Editing a nanobody against a peroxiredoxin family protein

The target is a peroxiredoxin family protein from Psychromonas; the sequence shown may be only one domain of it.

Target sequence: MMIKYINADHLQDLMEAKKTCILNIVAAWCTDCTEQAKNVHSFAHSFTEKGISVFQINVQDEKNLFISPLHQQLTCLFGGHGFPRTILIKQGKIVDADNIEVISKKQLAQLADKFKKQLNLD

Starting nanobody, numbered straight along the chain: QVQLQESGGGLVQPGGSLRLSCAASGDTPRIFVVGWYRQSPGKQRELVATIRINGLTYHVYSVKGRFTISRENAKNAWYLQMNSLKPEDTGVYYCHAYQKGLGDSWGQGTQVTVSS

Predicted structure:
């Protein structure tokens, strides 16, 4: 139904618990992230209906300044600079992290189709 | 909180190797991730590699294949094996630890100099 905001500790727990989920990495200063927010609800809805959680984490409150070393480490782990970044995690492993600035409703629908194929969902 | 002490830095020729050590003492429970960072003069501290409590490692692209982060479980110690060193690897190397619920800790740093 909706995207759940998480902190860095929760993300670490999800990775260690080998969860399958979608992660959206954003920065609070990022205007592309604000634009994506207008469209991302419908993207998330189709996954939550199928039991796949969609999480969002903010890693920078100010441009080029990570909230903490842990936020920087997680951002680097998932592919580095480029927001918003939308990632498929399967059983605690990064499967697809190369989705940067997927913003429009059309682009997000295409990404949803790609992720559903990677998850073997009908 | 944990106290961290780095060692193993020094002067080395290009193509050479060094092994950095990070020893943890004090309040060591719940160390969730350990990382190595480096800093050249006039630049920000940059991530080099991390190792998580579950053994998962990450290395930045510029050091992948040359550097390896590891952990010695019996010693509360972590290592950065640095092979094929280049002049651009020169800097002060810092150990970082994150303790879940307690926060971040840093060592004092150890100098690595790769002279041409």
């Amino acid at each position: 139904m909706m995207i759940k905001y998480i902190n860095a500790d929760h993300l670490q727990d999800l990775m260690e618990a080998k969860k399958t989920c979608i992660l959206n990495i954003v920065a609070a200063w990022c205007t592309d992230c604000t634009e994506q927010a207008k469209n991302v609800h419908s993207f998330a809805h189709s996954f939550t209906e199928k039991g796949i959680s969609v999480f969002q984490i903010n890693v920078q409150d100010e441009k080029n300044l990570f909230i903490s070393p842990l936020h920087q480490q997680l951002t680097c782990l998932f592919g580095g600079h480029g927001f918003p970044r939308t990632i498929l995690i399967k059983q605690g492993k990064i499967v697809d992290a190369d989705n940067i600035e997927v913003i429009s409703k059309k682009q997000l629908a295409q990404l949803a189709d790609k992720f559903k194929k990677q998850l073997n969902l009908d | 909180q944990v106290q961290l002490q780095e060692s193993g830095g020094g002067l080395v020729q290009p193509g050479g190797s060094l092994r950095l050590s990070c020893a943890a003492s004090g309040d060591t429970p719940r160390i969730f991730v350990v990382g190595w960072y480096r800093q050249s003069p006039g630049k920000q501290r940059e991530l080099v590699a991390t190792i998580r409590i579950n053994g998962l490692t990450y290395h930045v692209y510029s050091v992948k294949g040359r550097f390896t982060i590891s952990r010695e479980n019996a010693k509360n110690a972590w290592y950065l094996q640095m092979n094929s060193l280049k002049p651009e690897d020169t800097g002060v190397y810092y150990c970082h630890a994150y303790q879940k619920g307690l926060g971040d800790s840093w060592g004092q740093g150890t100098q690595v100099t790769v002279s041409s």

Every structure and every binding outcome described here was computed, and none was measured.

The first step made a single edit, Y58R, in the binder's CDR2, with the starting design as the reference. The result was a predicted loss, so the reference stayed as it was. Neither version had a modelled pose firm enough to show what residue 58 touched. The edit exchanged a large aromatic side chain for a long, positively charged one, and the loss may mean that this position favors an aromatic ring over a charge.

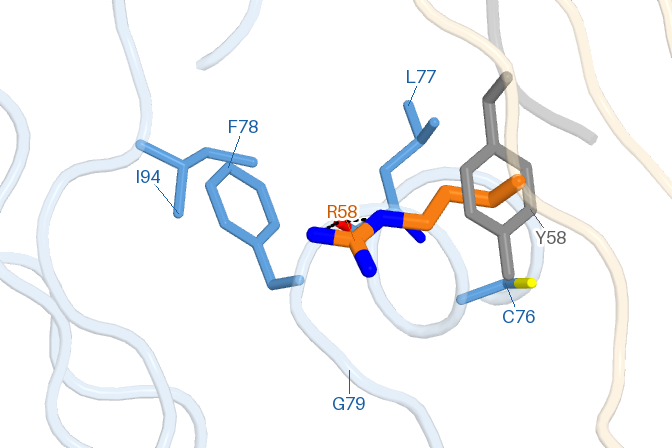
Y58R in close-up, with the old side chain gray, the new one orange and target residues Cys76, Leu77, Phe78, Gly79 and Ile94 blue. Throughout, dashed lines are the polar contacts of just the one model drawn; the text goes by what most predictions agree on, which may be fewer bonds.

The second step paired V33A in CDR1 with Y98F in CDR3. Together they brought a predicted loss, and the reference was kept. The first edit trimmed a greasy side chain; the second kept the aromatic ring but removed its hydroxyl. Contacts could not be read reliably before or after, and because the edits came together, the loss cannot be assigned to either.

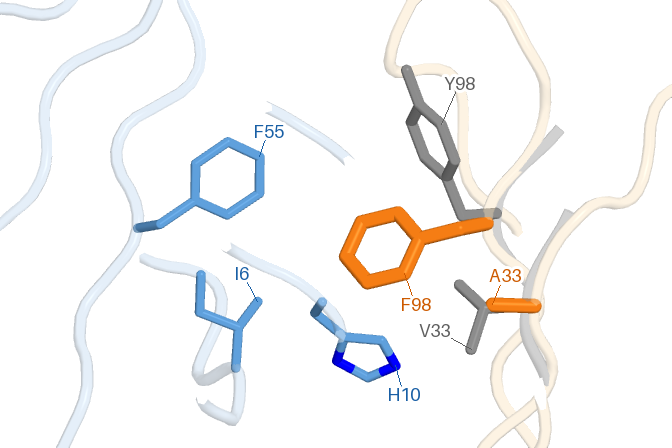
V33A + Y98F, with the old binder laid onto the new pose, near target residues Ile6, His10 and Phe55.

In the third step the edits were F32S in CDR1 and Y98M in CDR3. A predicted loss followed, leaving the reference unchanged. Both replaced an aromatic residue, one with a small polar side chain and the other with a flexible, greasy one. The models placed neither version with confidence, so a shortage of aromatic surface is only a possible reason.

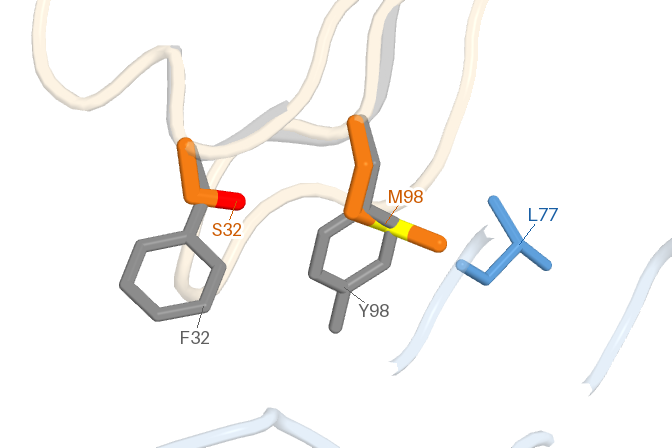
F32S + Y98M, with the old binder laid onto the new pose, near target residue Leu77.

The fourth step tested Y98R alone, again in CDR3. It too gave a predicted loss, and the reference remained in place. With no other edit involved, the loss belongs to this substitution. Arginine brings a positive charge but has neither the aromatic ring nor the hydroxyl of tyrosine, and that may be what cost it. The uncertain poses showed no dependable contact to confirm this.

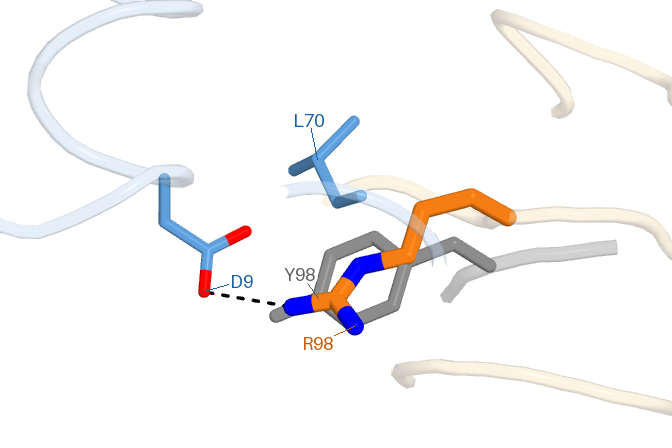
Y98R in close-up, with target residues Asp9 and Leu70.

The fifth step combined N54H in CDR2 with D104F in CDR3. The pair produced a predicted loss and was not carried forward. Residue 54 went from a small polar side chain to a larger ring, while residue 104 exchanged a negative charge for a greasy aromatic. The contacts of both residues were unresolved in the old and new models, so they do not explain the result.

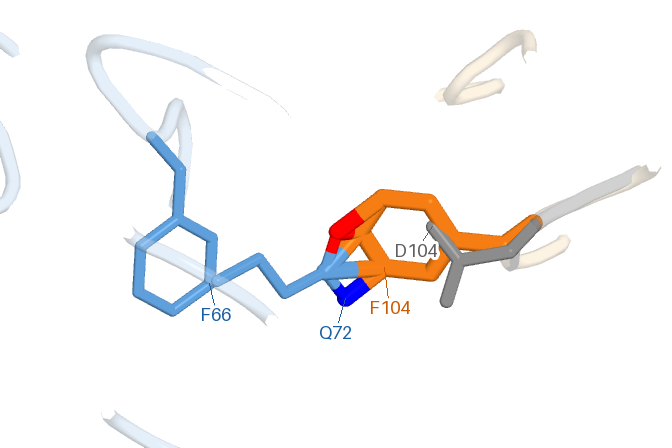
D104F, with the old binder laid onto the new pose, near target residues Phe66 and Gln72.

The sixth step joined V33N in CDR1 to Y98R in CDR3. The outcome was a predicted loss, and the reference held. Asparagine put a polar group where valine had been greasy, while Y98R repeated an edit that had already lost when tried alone. That earlier result makes Y98R a plausible contributor, but V33N cannot be judged separately, and the poses were too uncertain to help.

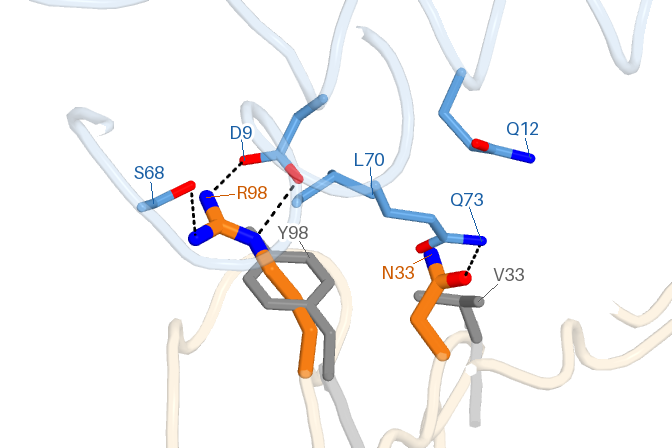
V33N + Y98R in close-up, with target residues Asp9, Gln12, Ser68, Leu70 and Gln73.

For the seventh step, three edits were made: F32I in CDR1, R52K in CDR2 and Y98R in CDR3. They led to a predicted loss, so the reference was retained. F32I kept a greasy side chain but lost the ring, and R52K preserved the positive charge. Neither mild change was enough to offset Y98R, if that edit was again the costly one. No trustworthy contacts were available for any of the three positions.

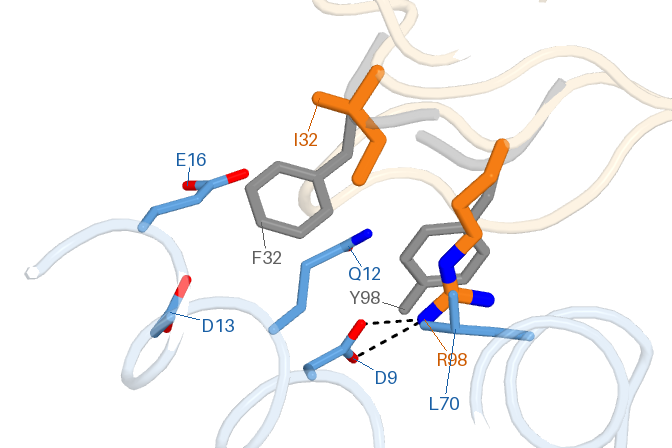
F32I + Y98R in close-up, with target residues Asp9, Gln12, Asp13, Glu16 and Leu70.

The eighth step placed F32K in CDR1 alongside Y98M in CDR3. This was another predicted loss, and the design was set aside. Lysine introduced a positive charge in place of a ring, and methionine kept bulk without aromaticity. Since the models settled on no clear pose for either version, what each side chain did at the interface remains unknown.

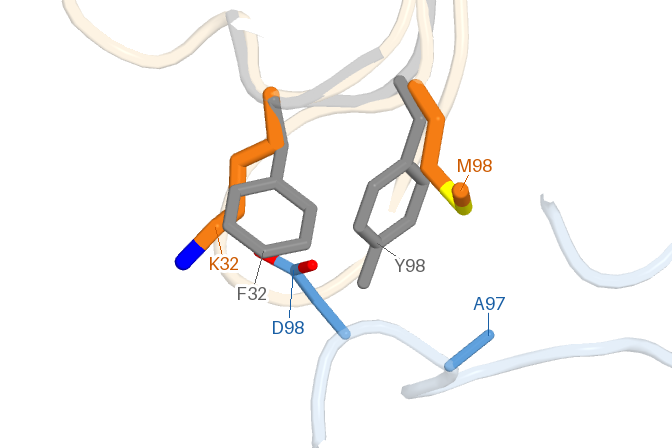
F32K + Y98M, with the old binder laid onto the new pose, near target residues Ala97 and Asp98.

In the ninth step, T50I in CDR2 was combined with Y98E in CDR3. The combination scored a predicted loss, and the reference did not move. Isoleucine removed the hydroxyl of threonine; glutamate replaced a ring with a negative charge. Either change could have hurt, and without a confident pose the two effects could not be separated.

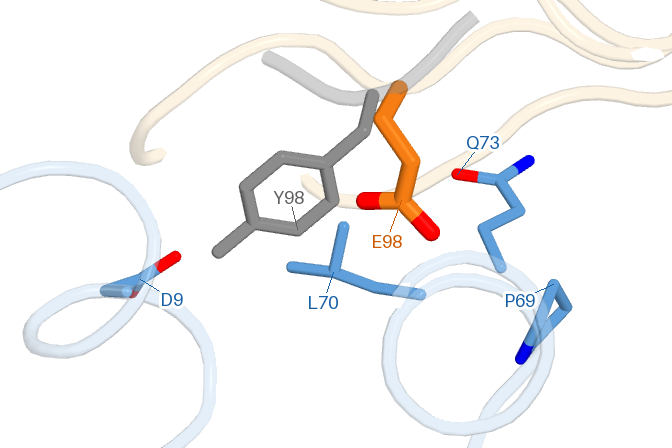
Y98E in close-up, with target residues Asp9, Pro69, Leu70 and Gln73.

The tenth step brought together F32M in CDR1, I53F in CDR2 and Y98E in CDR3. It ended in a predicted loss, with the reference kept. Two of the edits exchanged one greasy side chain for another, while Y98E added a negative charge. The contacts were unresolved on both sides of the comparison, so none of the three can be singled out.

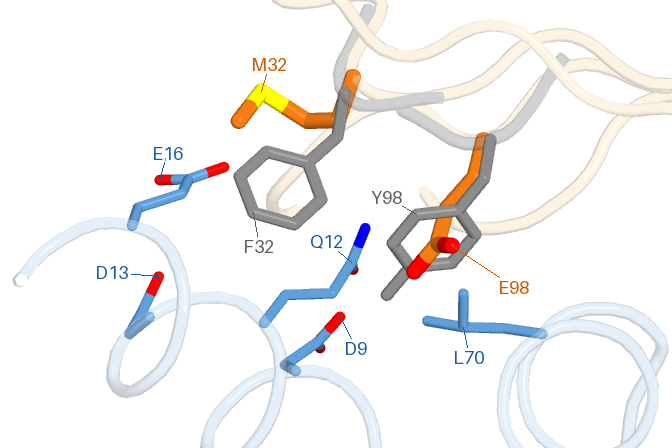
F32M + Y98E in close-up, with target residues Asp9, Gln12, Asp13, Glu16 and Leu70.

The eleventh step made the edits F32R and G35I in CDR1 and D104E in CDR3. The three together yielded a predicted loss and were dropped. F32R added a positive charge, G35I put a bulky side chain where there had been none, and D104E kept its charge on a slightly longer side chain. The added bulk at residue 35 may have been hard to accommodate, but the unsettled models could not test that.

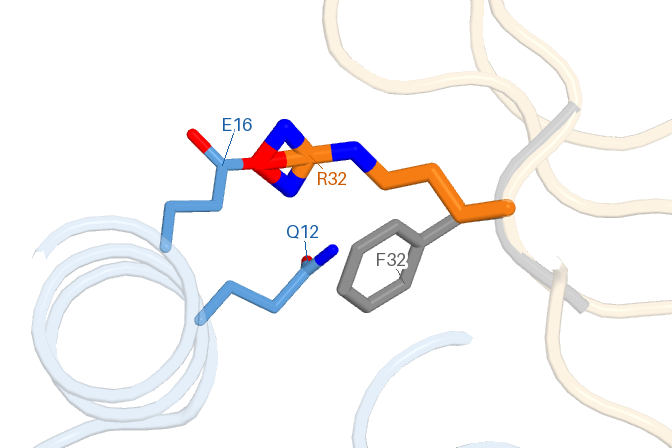
F32R, with the old binder laid onto the new pose, near target residues Gln12 and Glu16.

The twelfth step made one edit, G55I, in CDR2. The outcome was a large predicted gain, and this design became the new reference. Before the edit there was no dependable pose; afterward there was one clear enough to read, yet Ile55 itself made no lasting contact with the target. The gain belongs to this edit, but the contacts do not explain it.

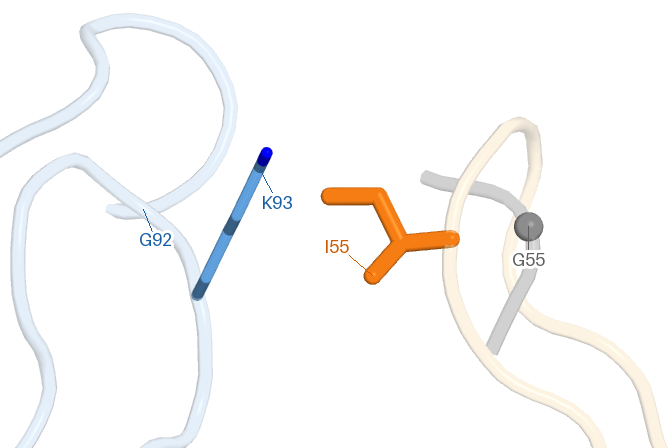
G55I, with the old binder laid onto the new pose, near target residues Gly92 and Lys93.

The thirteenth step returned to CDR3 with D104E alone. There was essentially no predicted change, and the reference stayed with Asp104. That aspartate only grazed the target's Ser68, Pro69 and Leu70. Glu104 hydrogen-bonded to Ser68 and to the backbone of Leu70, and packed on Leu70. The binder's Phe32 also gained packing on Leu11, and its Tyr37 on Pro69 and Gln73. Glutamate's longer side chain probably helped it reach these residues, but more contacts did not mean stronger predicted binding.

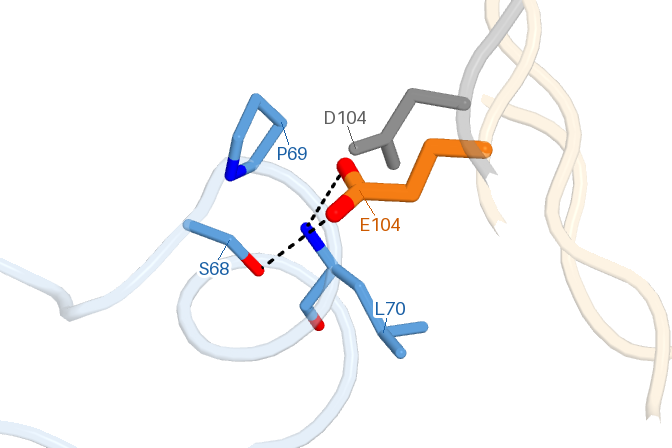
D104E in close-up, with target residues Ser68, Pro69 and Leu70.

The fourteenth step combined R52T in CDR2 with L102M in CDR3. It gave a predicted gain and became the reference. Arg52 had packed on the target's Met15; Thr52 packed on Leu77 instead. Residue 102 had no stable target contact in either form. Elsewhere on the binder, Phe32 gained packing on Leu11, Tyr37 on Gln73 and Ile53 on Glu16. The smaller, uncharged Thr52 may have suited this greasy patch better, though the pair was never separated.

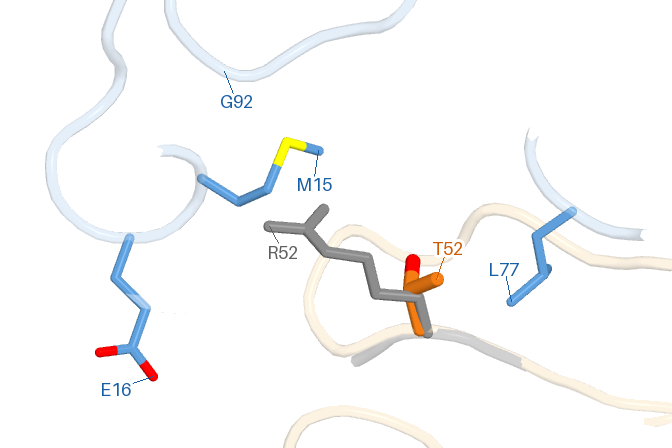
R52T in close-up, with target residues Met15, Glu16, Leu77 and Gly92.

The fifteenth step put I31L in CDR1, T50S in CDR2 and Y98R in CDR3. The result was a large predicted loss, and the reference was left alone. Leu31 lost the slight touch Ile31 had made on Gln12. Ser50 kept threonine's hydrogen bond to Gln73 and its packing on Gln73 and Leu77. Tyr98 had hydrogen-bonded to Asp9 and packed on Ala8 and Leu70; Arg98 formed a salt bridge with Asp9 and still packed on Leu70, but no longer on Ala8. The binder's Arg30 also lost its salt bridge with Asp13 and its backbone hydrogen bond to Gln12. The new salt bridge evidently did not make up for the combined losses, whichever edit caused them.

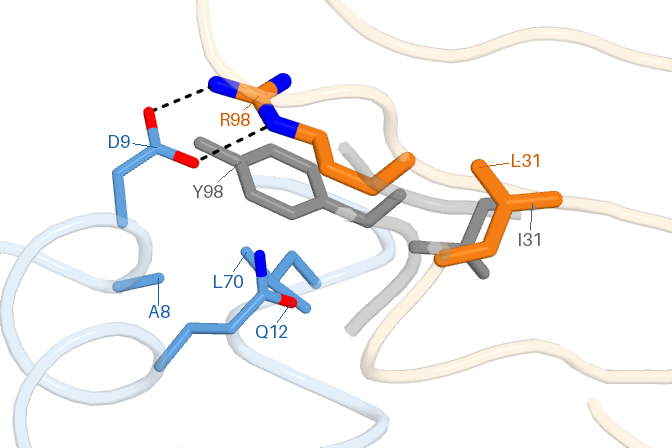
I31L + Y98R in close-up, with target residues Ala8, Asp9, Gln12 and Leu70.

The sixteenth step made the edits F32R in CDR1, T52F in CDR2 and H96N in CDR3. Together they gave a predicted gain, and the design became the reference. Phe32 had packed on Leu11, Gln12, Met15 and Leu74; Arg32 kept only the packing on Gln12 but formed salt bridges with Asp9, Asp13 and Glu16. Thr52 had packed on Leu77, whereas Phe52 packed on Gln12, Met15 and Glu16. Asn96 kept histidine's hydrogen bond to Gln73 but gave up its packing on Pro69. The binder's Ile55 now packed on Met15 and Glu16, and Leu56 on Phe78, while Arg30 lost its salt bridges with Asp13 and Glu16 and its backbone hydrogen bond to Gln12. Arg32's positive charge suits this acidic cluster and may have outweighed what Arg30 gave up, but the three edits share the credit.

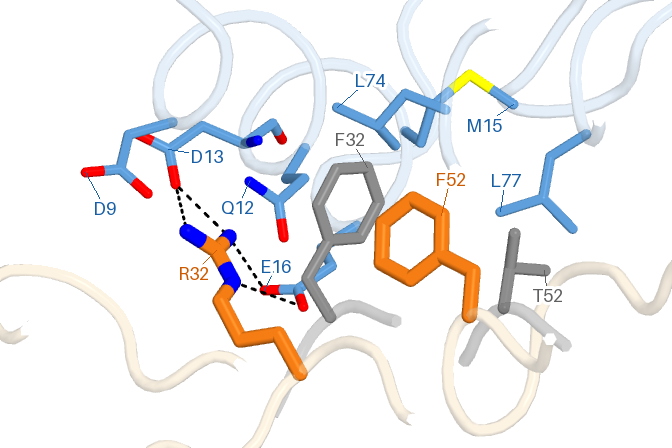
F32R + T52F in close-up, with target residues Asp9, Gln12, Asp13, Met15, Glu16, Leu74 and Leu77.

That was the last step, and its design is the best overall, with a large predicted gain over the start. It carries F32R, R52F, G55I, H96N and L102M relative to the starting nanobody.

Final nanobody: QVQLQESGGGLVQPGGSLRLSCAASGDTPRIRVVGWYRQSPGKQRELVATIFINILTYHVYSVKGRFTISRENAKNAWYLQMNSLKPEDTGVYYCNAYQKGMGDSWGQGTQVTVSS

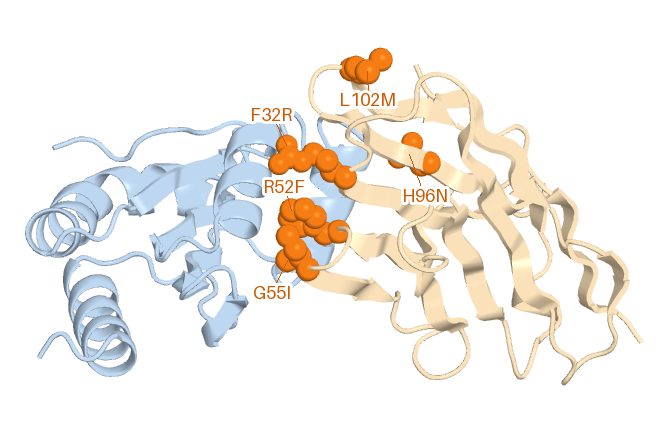
The whole final complex, with the target pale blue, the binder pale orange and the side chains that differ from the start shown as orange spheres.

The predictions favor a binder that answers two neighboring features of this target: an acidic cluster of Asp9, Asp13 and Glu16, and a greasier surface that includes Met15, Leu70, Cys76, Leu77 and Phe78. For the acids, a positive charge at residue 32 looks useful in the final setting, alongside Lys100, which forms a salt bridge with Asp13. The support for Arg32 is conditional, because F32R also appeared in a losing combination before the pose was clear.

On the greasy side, Ile55 has the strongest support, since G55I alone brought a large predicted gain. Phe52 packs well in the final model, but its gain was shared with other edits. Tyr58 packs on Cys76 and Leu77, and the predicted loss from Y58R advises against arginine there. Residue 98 is best left as tyrosine, which both packs and hydrogen-bonds to Asp9: arginine lost on its own, and phenylalanine, methionine and glutamate appeared only in losing combinations.

Gln73 calls for polar partners. Thr50 and Asn96 both hydrogen-bond to it, and serine at 50 preserved that contact, although its combination lost. At residue 104, aspartate and glutamate were predicted to be about equal. The broader caution is to avoid trading a side chain that does several jobs for one new charge, and not to take a longer list of contacts as proof of a better design.